# Reading an antibody interface with threonine dehydratase

The starting design is an antibody Fv modeled against a mostly helical patch of threonine dehydratase.

Target: MEYSLQSLECADPCTVTVDPDNQIYTLKTFDTSGRVFNEPMELVAWIKKNWSPSQFREPKEYQALLNAIKQELH

Starting design: VH: QVQLVQSGAEVKKPGASVKVSCKASGYTFTDYIMHWVRQAPGQGLEWMGRIRPDRGSTKYAPRLQDRVTMTRDTSTSTVYMELSSLRSEDTAVYYCARDYFIRGMDYWGQGTTVTVSS VL: DVVMTQSPLSLPVTLGQPASISCKSSQSLNYDPDFIELHWFQQRPGQSPRRLIYKTSNLSSGVPDRFSGSGSGTDFTLKISRVEAEDVGVYYCMQHYMMLVTFGQGTRLEIK

Predicted complex (target, then binder):
């Protein structure tokens, strides 16, 4: 799964990749820096700590992202 | 009408393998996860693993991962569970159960009895 | 490894009286309660399991409203407001977390 969210603060989207089959758990922030996580719940914890619904053009995309991650991790 | 119909009872010797089938009907096969759960006589439910039929990806219980293989055939809407190197403690009823991800196992097959005896 | 602990394991109940079954999960590293799905199942004698409650408190279709579920975090409860003869069987909680599923040991409900 790959999910993109549009930030209010910059033109480049935030992107999240969750691929349990290949053990890939990554995100790219709006400054294009990437982060790699060994486990998916570390990625989720980072998102909850560093992101909020209000920073995105569609605040509902934040919950949609979390729901997509839940489905991928089943 | 949703149905999960499993293959018939099996009697196996220790060291053999068994392959149980579960044929799904009455819903879109690739939209639901399929779990396998077993129950030894007089015991509780033990989760064995699950398969995603859309892409065939699997996750197995750590205790069984060395001996269990799950596959599917989308053309026949059928999931298979194969357990190898059978032991007497593998004597159980084996169930398939479908799941719409976060909602748990809403429909269960009728069960397949596997008896492992010398 | 996550362990689901049910109590009691044996529950004799007088017809018409309430019953309550507890389910407690152990915790692991990187635990997130929002990603735990907790469900309840009933297995009548000689039958396949049947889902009663999903996602803690949502009643499955066709299940009488005398069944209810509650809880959060690691502590969950199934309640039957008035036990009927058809409620005899074994009740299991089930946790789904991070593609792994764990059942509780089961609670055998019997009529005194």
């Amino acid at each position: 799964m790959e999910y993109s969210l549009q930030s209010l603060e910059c033109a480049d989207p935030c992107t999240v990749t969750v691929d349990p089959d290949n053990q890939i758990y990554t995100l790219k922030t709006f400054d294009t820096s990437g982060r790699v996580f060994n486990e998916p719940m570390e990625l989720v914890a980072w998102i909850k700590k560093n992101w909020s619904p209000s920073q995105f053009r569609e605040p509902k995309e934040y919950q949609a992202l979390l729901n997509a991650i839940k489905q991928e991790l089943h | 009408q949703v149905q999960l119909v499993q293959s018939g009872a099996e009697v196996k010797k220790p060291g053999a393998s068994v392959k149980v089938s579960c044929k799904a009907s009455g819903y879109t096969f690739t939209d639901y996860i399929m779990h396998w759960v077993r129950q030894a006589p007089g015991q509780g439910l033990e989760w064995m693993g699950r398969i995603r039929p859309d892409r065939g990806s699997t996750k197995y219980a750590p205790r069984l991962q060395d001996r269990v293989t799950m596959t599917r055939d989308t053309s026949t809407s059928t999931v298979y569970m194969e357990l190898s190197s059978l032991r007497s403690e593998d004597t159980a009823v084996y169930y398939c159960a479908r799941d719409y991800f976060i909602r748990g196992m809403d429909y269960w097959g009728q069960g397949t009895t596997v008896t492992v005896s010398s | 490894d996550v362990v689901m602990t049910q109590s009691p394991l044996s529950l004799p109940v007088t017809l018409g009286q309430p019953a309550s079954i507890s389910c407690k999960s152990s915790q692991s590293l990187n635990y997130d309660p929002d990603f735990i799905e907790l469900h309840w199942f009933q297995q009548r004698p000689g039958q396949s399991p049947r889902r009663l409650i999903y996602k803690t408190s949502n009643l499955s279709s066709g299940v009488p409203d005398r069944f209810s579920g509650s809880g959060s975090g690691t502590d969950f409860t199934l309640k039957i407001s008035r036990v009927e003869a058809e409620d005899v069987g074994v009740y299991y909680c089930m946790q789904h977390y991070m593609m792994l599923v764990t059942f509780g040991q089961g609670t055998r409900l019997e009529i005194k």

Numbering runs sequentially along each chain. Both antibody chains surround target His74, the last residue shown. Heavy-chain arginines engage the target's nearby backbone and acidic residues, while light-chain loops cover a hydrophobic patch around target Met41 and pair with target Lys48.

All structures and binding effects here are computed predictions, not measurements. Each variant is compared with the template, the best design so far.

## 1. Heavy-chain R50A + light-chain D32N

Problem: What happens when each chain gives up a charge?

Solution: Predicted affinity decreases sharply. In the template, heavy-chain Arg50 hydrogen-bonds to the target's His74 backbone, and light-chain Asp32 pairs with target Lys48. Alanine cannot supply that bond, nor asparagine that salt bridge, but the variant cannot be placed reliably.

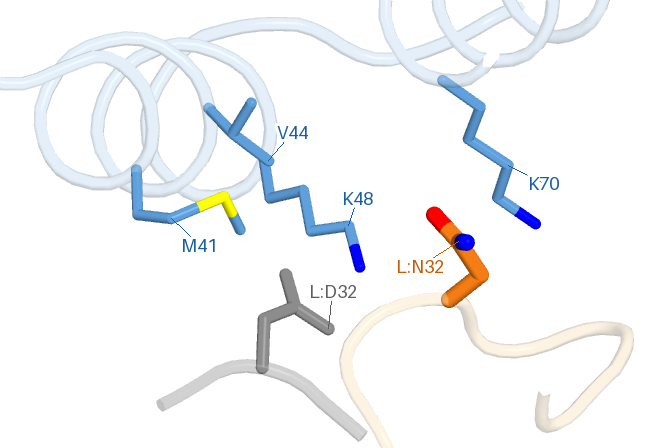
Light-chain D32N is overlaid on the template's pose, with the old side chain gray, the new orange, and target Met41, Val44, Lys48 and Lys70 blue. The close-ups each come from a single predicted structure, whose polar contacts are dashed; a bond that most other predictions lack is treated as absent in the text.

## 2. Light-chain F35Q + M98Q

Problem: Can glutamines replace two hydrophobic residues?

Solution: The pair is predicted to be strongly deleterious. Light-chain Phe35 normally covers target Met41, Val44, Ile69 and Lys70, while light-chain Met98 meets target Pro40, Met41 and Leu73. The new pose is uncertain, but burying polar amides here is plausibly costly.

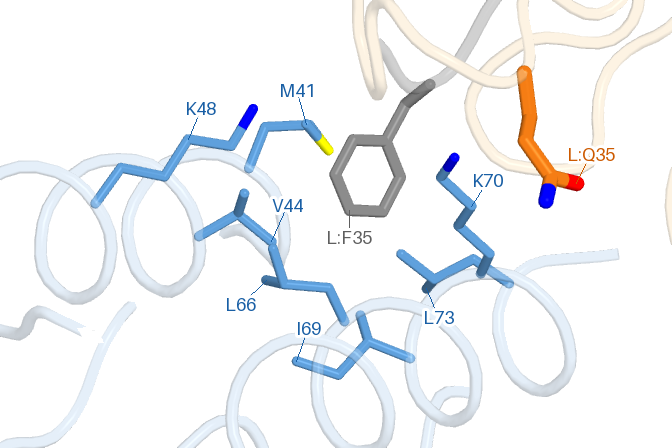
Light-chain F35Q is overlaid near target Met41, Val44 and Ile69.

## 3. Light-chain F35Q + M99L

Problem: What if F35Q accompanies a conservative swap?

Solution: Predicted affinity again falls steeply, leaving no dependable pose. Light-chain Met99 originally rests against target Pro20, Leu73 and His74. Losing the aromatic ring is the shared suspect, although leucine may contribute.

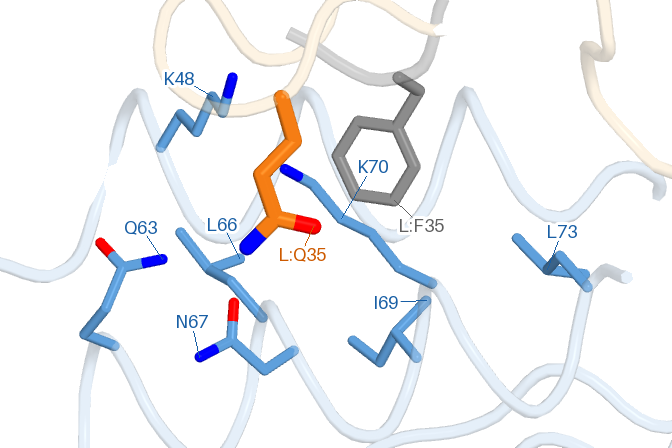
Light-chain F35Q is overlaid near target Ile69, Lys70 and Leu73.

## 4. Light-chain N30L + M98Q

Problem: Can one loop gain hydrophobicity while another loses it?

Solution: The exchange is predicted to be harmful. Light-chain Asn30 only grazes target Met41 and Glu42, so lost methionine packing seems the likelier cause, though the new contacts are unresolved.

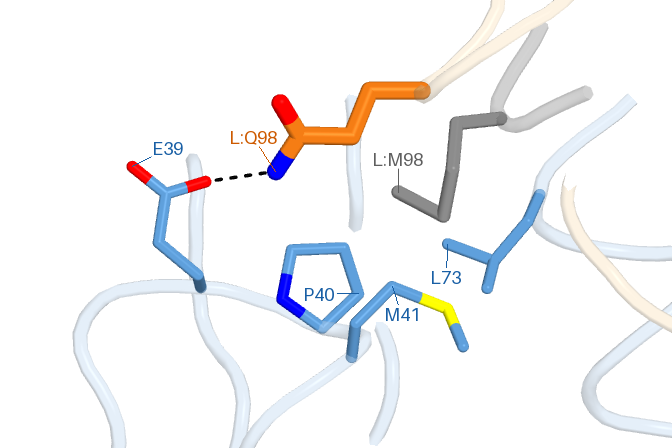
Light-chain M98Q appears beside target Pro40, Met41 and Leu73.

## 5. Light-chain M99T

Problem: How does a shorter, branched side chain fare?

Solution: A large decrease in affinity is predicted. No trustworthy pose emerges, but threonine probably cannot match methionine's reach toward target Pro20, Leu73 and His74, which this template may need.

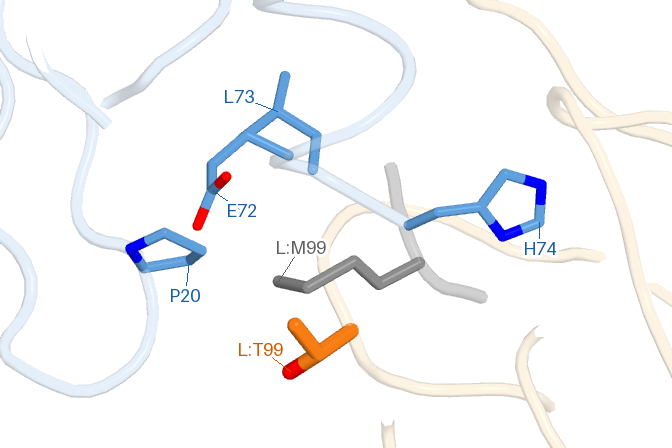
Light-chain M99T is shown with target Pro20, Leu73 and His74.

## 6. Heavy-chain R52K + light-chain F35V

Problem: What if shapes change while charge and hydrophobic character remain?

Solution: This is predicted to be very harmful. Heavy-chain Arg52 bonds to the target's Gln71 and His74 backbones and pairs with its Glu72. Lysine offers fewer hydrogen-bond donors, and valine less surface than phenylalanine. Either could explain the unsettled pose.

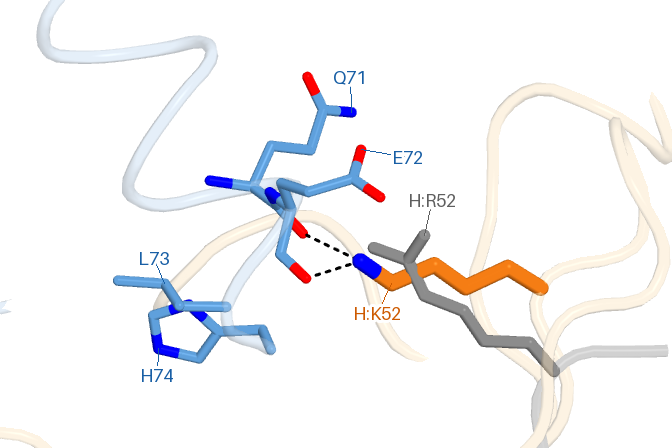
Heavy-chain R52K appears with target Gln71, Glu72 and His74.

## 7. Heavy-chain I102D

Problem: What does an added acid do in CDR-H3?

Solution: Predicted affinity increases, and this variant becomes the template. Isoleucine lies against target His74, whereas aspartate hardly reaches it and light-chain Glu37 now packs there. A polar residue may suit these surroundings, though the contacts do not fully explain the gain.

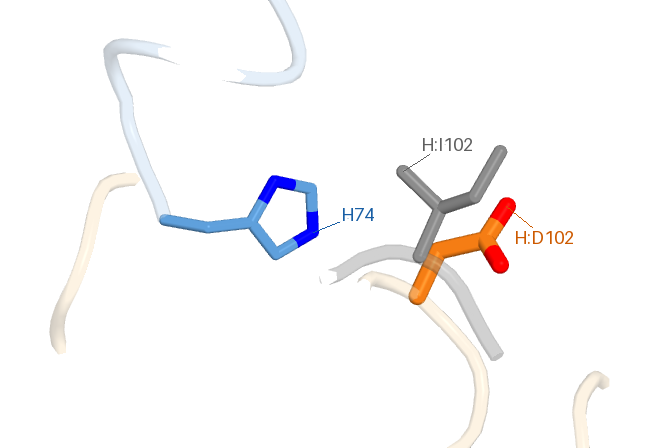
Heavy-chain I102D is shown beside target His74.

## 8. Heavy-chain D102R + light-chain D32P

Problem: What follows a charge reversal plus a proline?

Solution: Predicted affinity drops substantially, and the pose becomes unreliable. Proline cannot keep the salt bridge to target Lys48 and may distort its loop, while arginine could repel target Lys70.

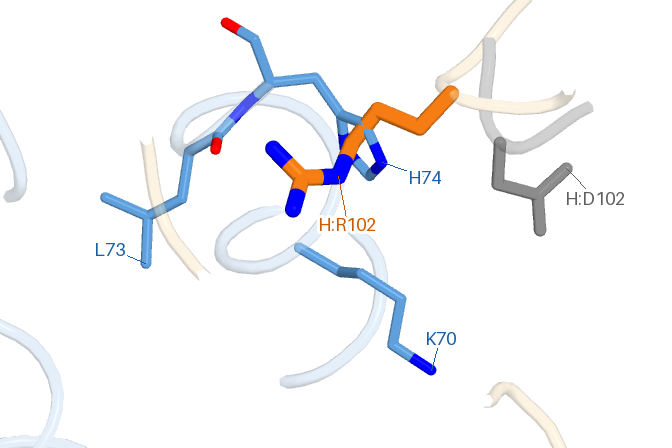
Heavy-chain D102R is overlaid near target Lys70, Leu73 and His74.

## 9. Light-chain E37S + M98Q

Problem: How does M98Q behave alongside a serine mutation?

Solution: The combination is predicted to be neutral and is not kept. Light-chain Ser37 loses glutamate's hydrogen bond to target His74, and light-chain Gln98 merely brushes the target. Heavy-chain contacts may compensate: Arg52 pairs with target Glu72, and Asp102 meets target His74.

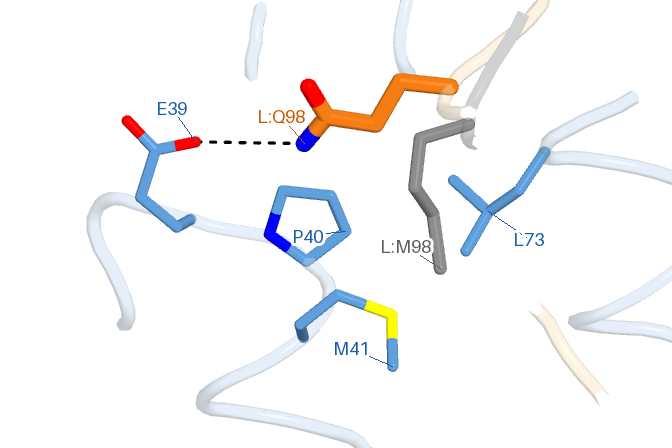
Light-chain M98Q appears with target Glu39, Pro40 and Leu73.

## 10. Heavy-chain R50V + light-chain F35L

Problem: Can aliphatic residues serve at both positions?

Solution: They are predicted to be highly deleterious, with no convincing pose. Valine's side chain cannot hydrogen-bond to target His74, and leucine may cover the hydrophobic patch less completely than phenylalanine.

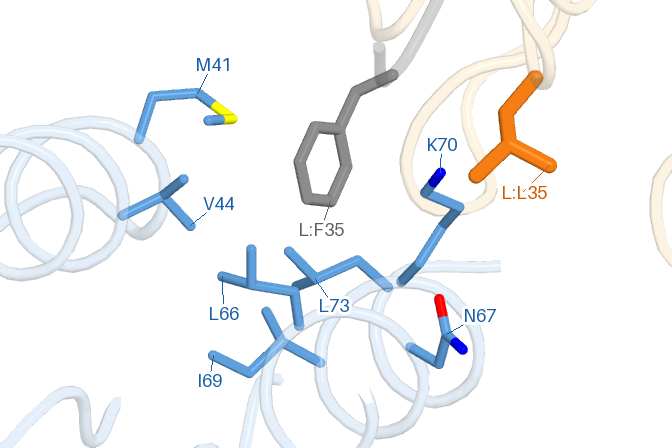
Light-chain F35L is overlaid near target Met41, Val44 and Ile69.

## 11. Heavy-chain D99H + light-chain Y97F

Problem: What comes of changing two residues at the interface margin?

Solution: The pair is predicted to be beneficial and joins the template. Heavy-chain His99 gains contact with target His74, and light-chain Phe97 settles against target Met41, which tyrosine only skims. Heavy-chain Phe101 also reaches target Asn67, while light-chain Glu37 loses its packing on target His74. Broader packing may explain the gain, but neither mutation is isolated.

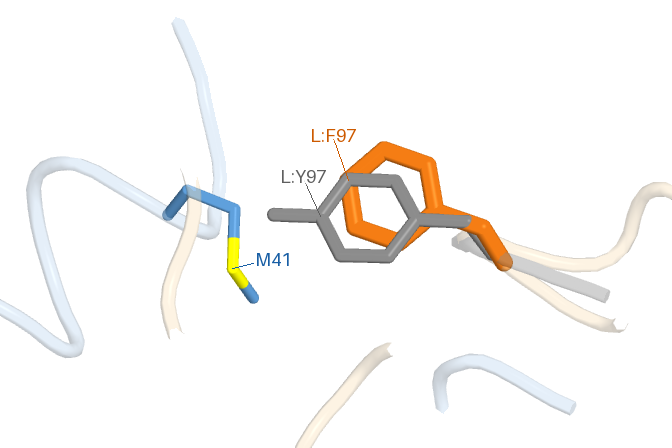
Light-chain Y97F is shown beside target Met41.

## 12. Light-chain L38R + M99T

Problem: What does M99T do here, paired with an arginine?

Solution: Predicted affinity increases, so both mutations carry forward. Light-chain Thr99 sheds methionine's packing but retains the backbone hydrogen bond to target Leu73. Light-chain position 38 makes no steady target contact before or after, and heavy-chain His99 stops packing against target His74. These contacts leave the gain unexplained, but the contrast with variant 5 suggests that context matters.

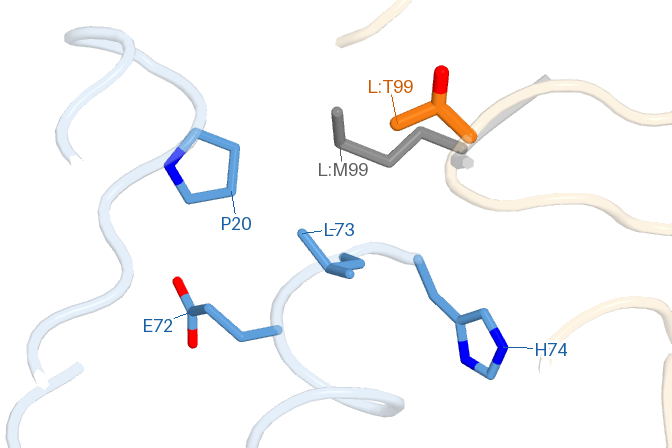
Light-chain M99T appears with target Pro20, Leu73 and His74.

## 13. Light-chain T56L

Problem: Does leucine in CDR-L2 alter binding?

Solution: Predicted affinity holds level, and the template stays. Neither side chain consistently touches the target.

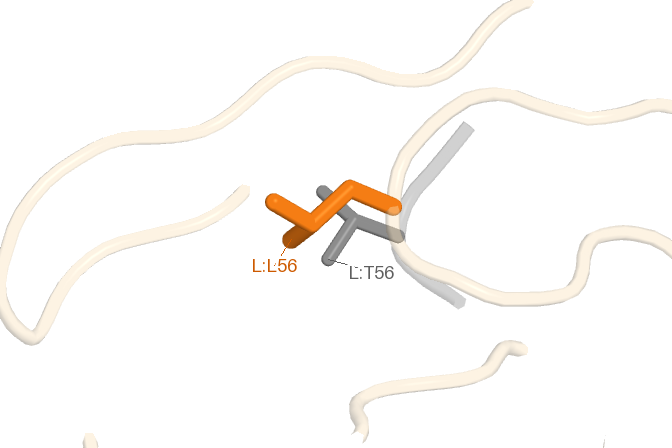
Light-chain T56L is shown with no target residue nearby.

## 14. Light-chain N30L

Problem: What does N30L do alone?

Solution: It is predicted to be harmless but is not adopted. Neither residue steadily contacts the target, consistent with a minor role in variant 4.

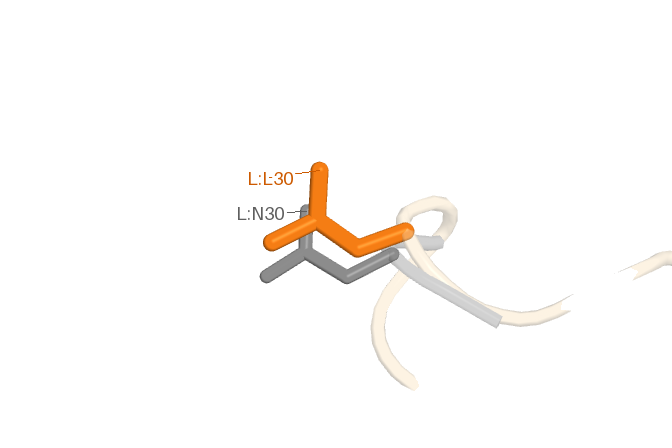
Light-chain N30L has no target residue close enough to draw.

## 15. Light-chain D32S + D34N

Problem: Can uncharged polar residues replace two aspartates?

Solution: Predicted affinity decreases greatly, with no reliable pose. Both aspartates form salt bridges with target Lys48, and light-chain Asp34 also makes a backbone hydrogen bond with target Lys70. Lost charge pairing is the likely cost.

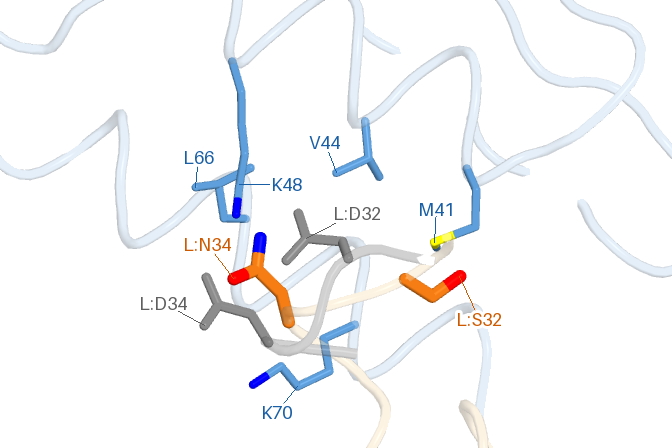
Light-chain D32S + D34N are overlaid near target Lys48 and Lys70.

## 16. Light-chain N30L + T56L

Problem: What happens when these leucines are combined?

Solution: Together they are predicted to be neutral, leaving the template unchanged. Both positions remain without lasting target contacts.

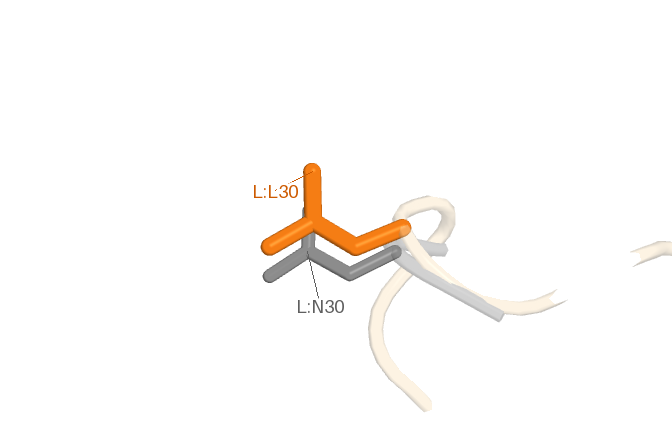
Light-chain N30L appears without neighboring target residues.

## 17. Light-chain E37Y + T99I

Problem: How do bulkier, less polar residues fare?

Solution: They are predicted to be severely harmful. Both pack against target His74, and light-chain Met98 gains a backbone hydrogen bond to it. However, light-chain Glu37's and heavy-chain Phe101's hydrogen bonds to that histidine disappear, and heavy-chain Arg52 loses packing and a hydrogen bond with target Glu72. Extra packing apparently cannot repay the disrupted polar network.

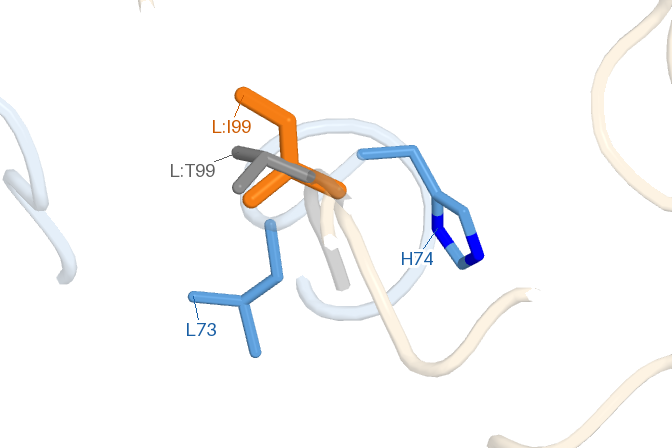
Light-chain T99I is shown with target Leu73 and His74.

## 18. Heavy-chain R50N

Problem: Can asparagine take over from arginine?

Solution: Predicted affinity falls markedly. Asparagine, probably too short, loses the hydrogen bond to the target's His74 backbone. Packing on target Lys70 and Met41 also thins, although light-chain Glu37 gains a salt bridge to that lysine.

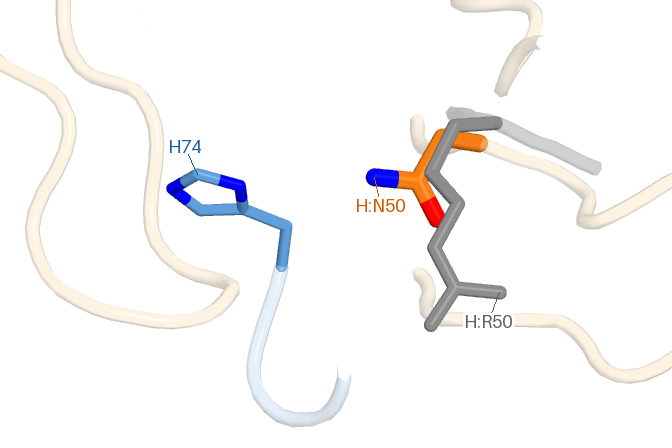
Heavy-chain R50N appears beside target His74.

## What the predictions favor

Variant 12 is the best overall, carrying heavy-chain D99H + I102D and light-chain L38R + Y97F + M99T. Its predicted binding is far better than the starting design's, with moderate confidence in the modeled interface.

Final design: VH: QVQLVQSGAEVKKPGASVKVSCKASGYTFTDYIMHWVRQAPGQGLEWMGRIRPDRGSTKYAPRLQDRVTMTRDTSTSTVYMELSSLRSEDTAVYYCARHYFDRGMDYWGQGTTVTVSS VL: DVVMTQSPLSLPVTLGQPASISCKSSQSLNYDPDFIERHWFQQRPGQSPRRLIYKTSNLSSGVPDRFSGSGSGTDFTLKISRVEAEDVGVYYCMQHFMTLVTFGQGTRLEIK

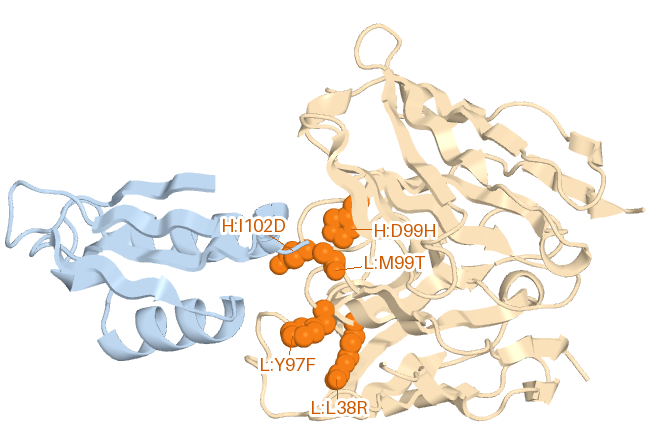
The final complex shows the target in pale blue, the binder in pale orange, and mutated side chains as orange spheres.

The predictions favor long hydrogen-bond donors facing the target's backbone from Gln71 to His74. Heavy-chain Arg50 has the clearest support, with heavy-chain Arg52 alongside it. Acids suit the target's lysines: light-chain Asp32 and Asp34 pair with Lys48, and heavy-chain Asp102 pairs with Lys70 in the final model.

The patch around target Met41 favors hydrophobic cover from light-chain Phe35, Phe97 and Met98. Every variant replacing Phe35 is predicted to bind far worse, though each carries a second mutation, while Met98 appears more negotiable. Light-chain position 99 supplies a backbone bond to target Leu73, and its preferred side chain seems to depend on context.

The models argue against shortening those arginines, neutralizing the light-chain aspartate pair, or trading hydrogen bonds around target His74 for bulk.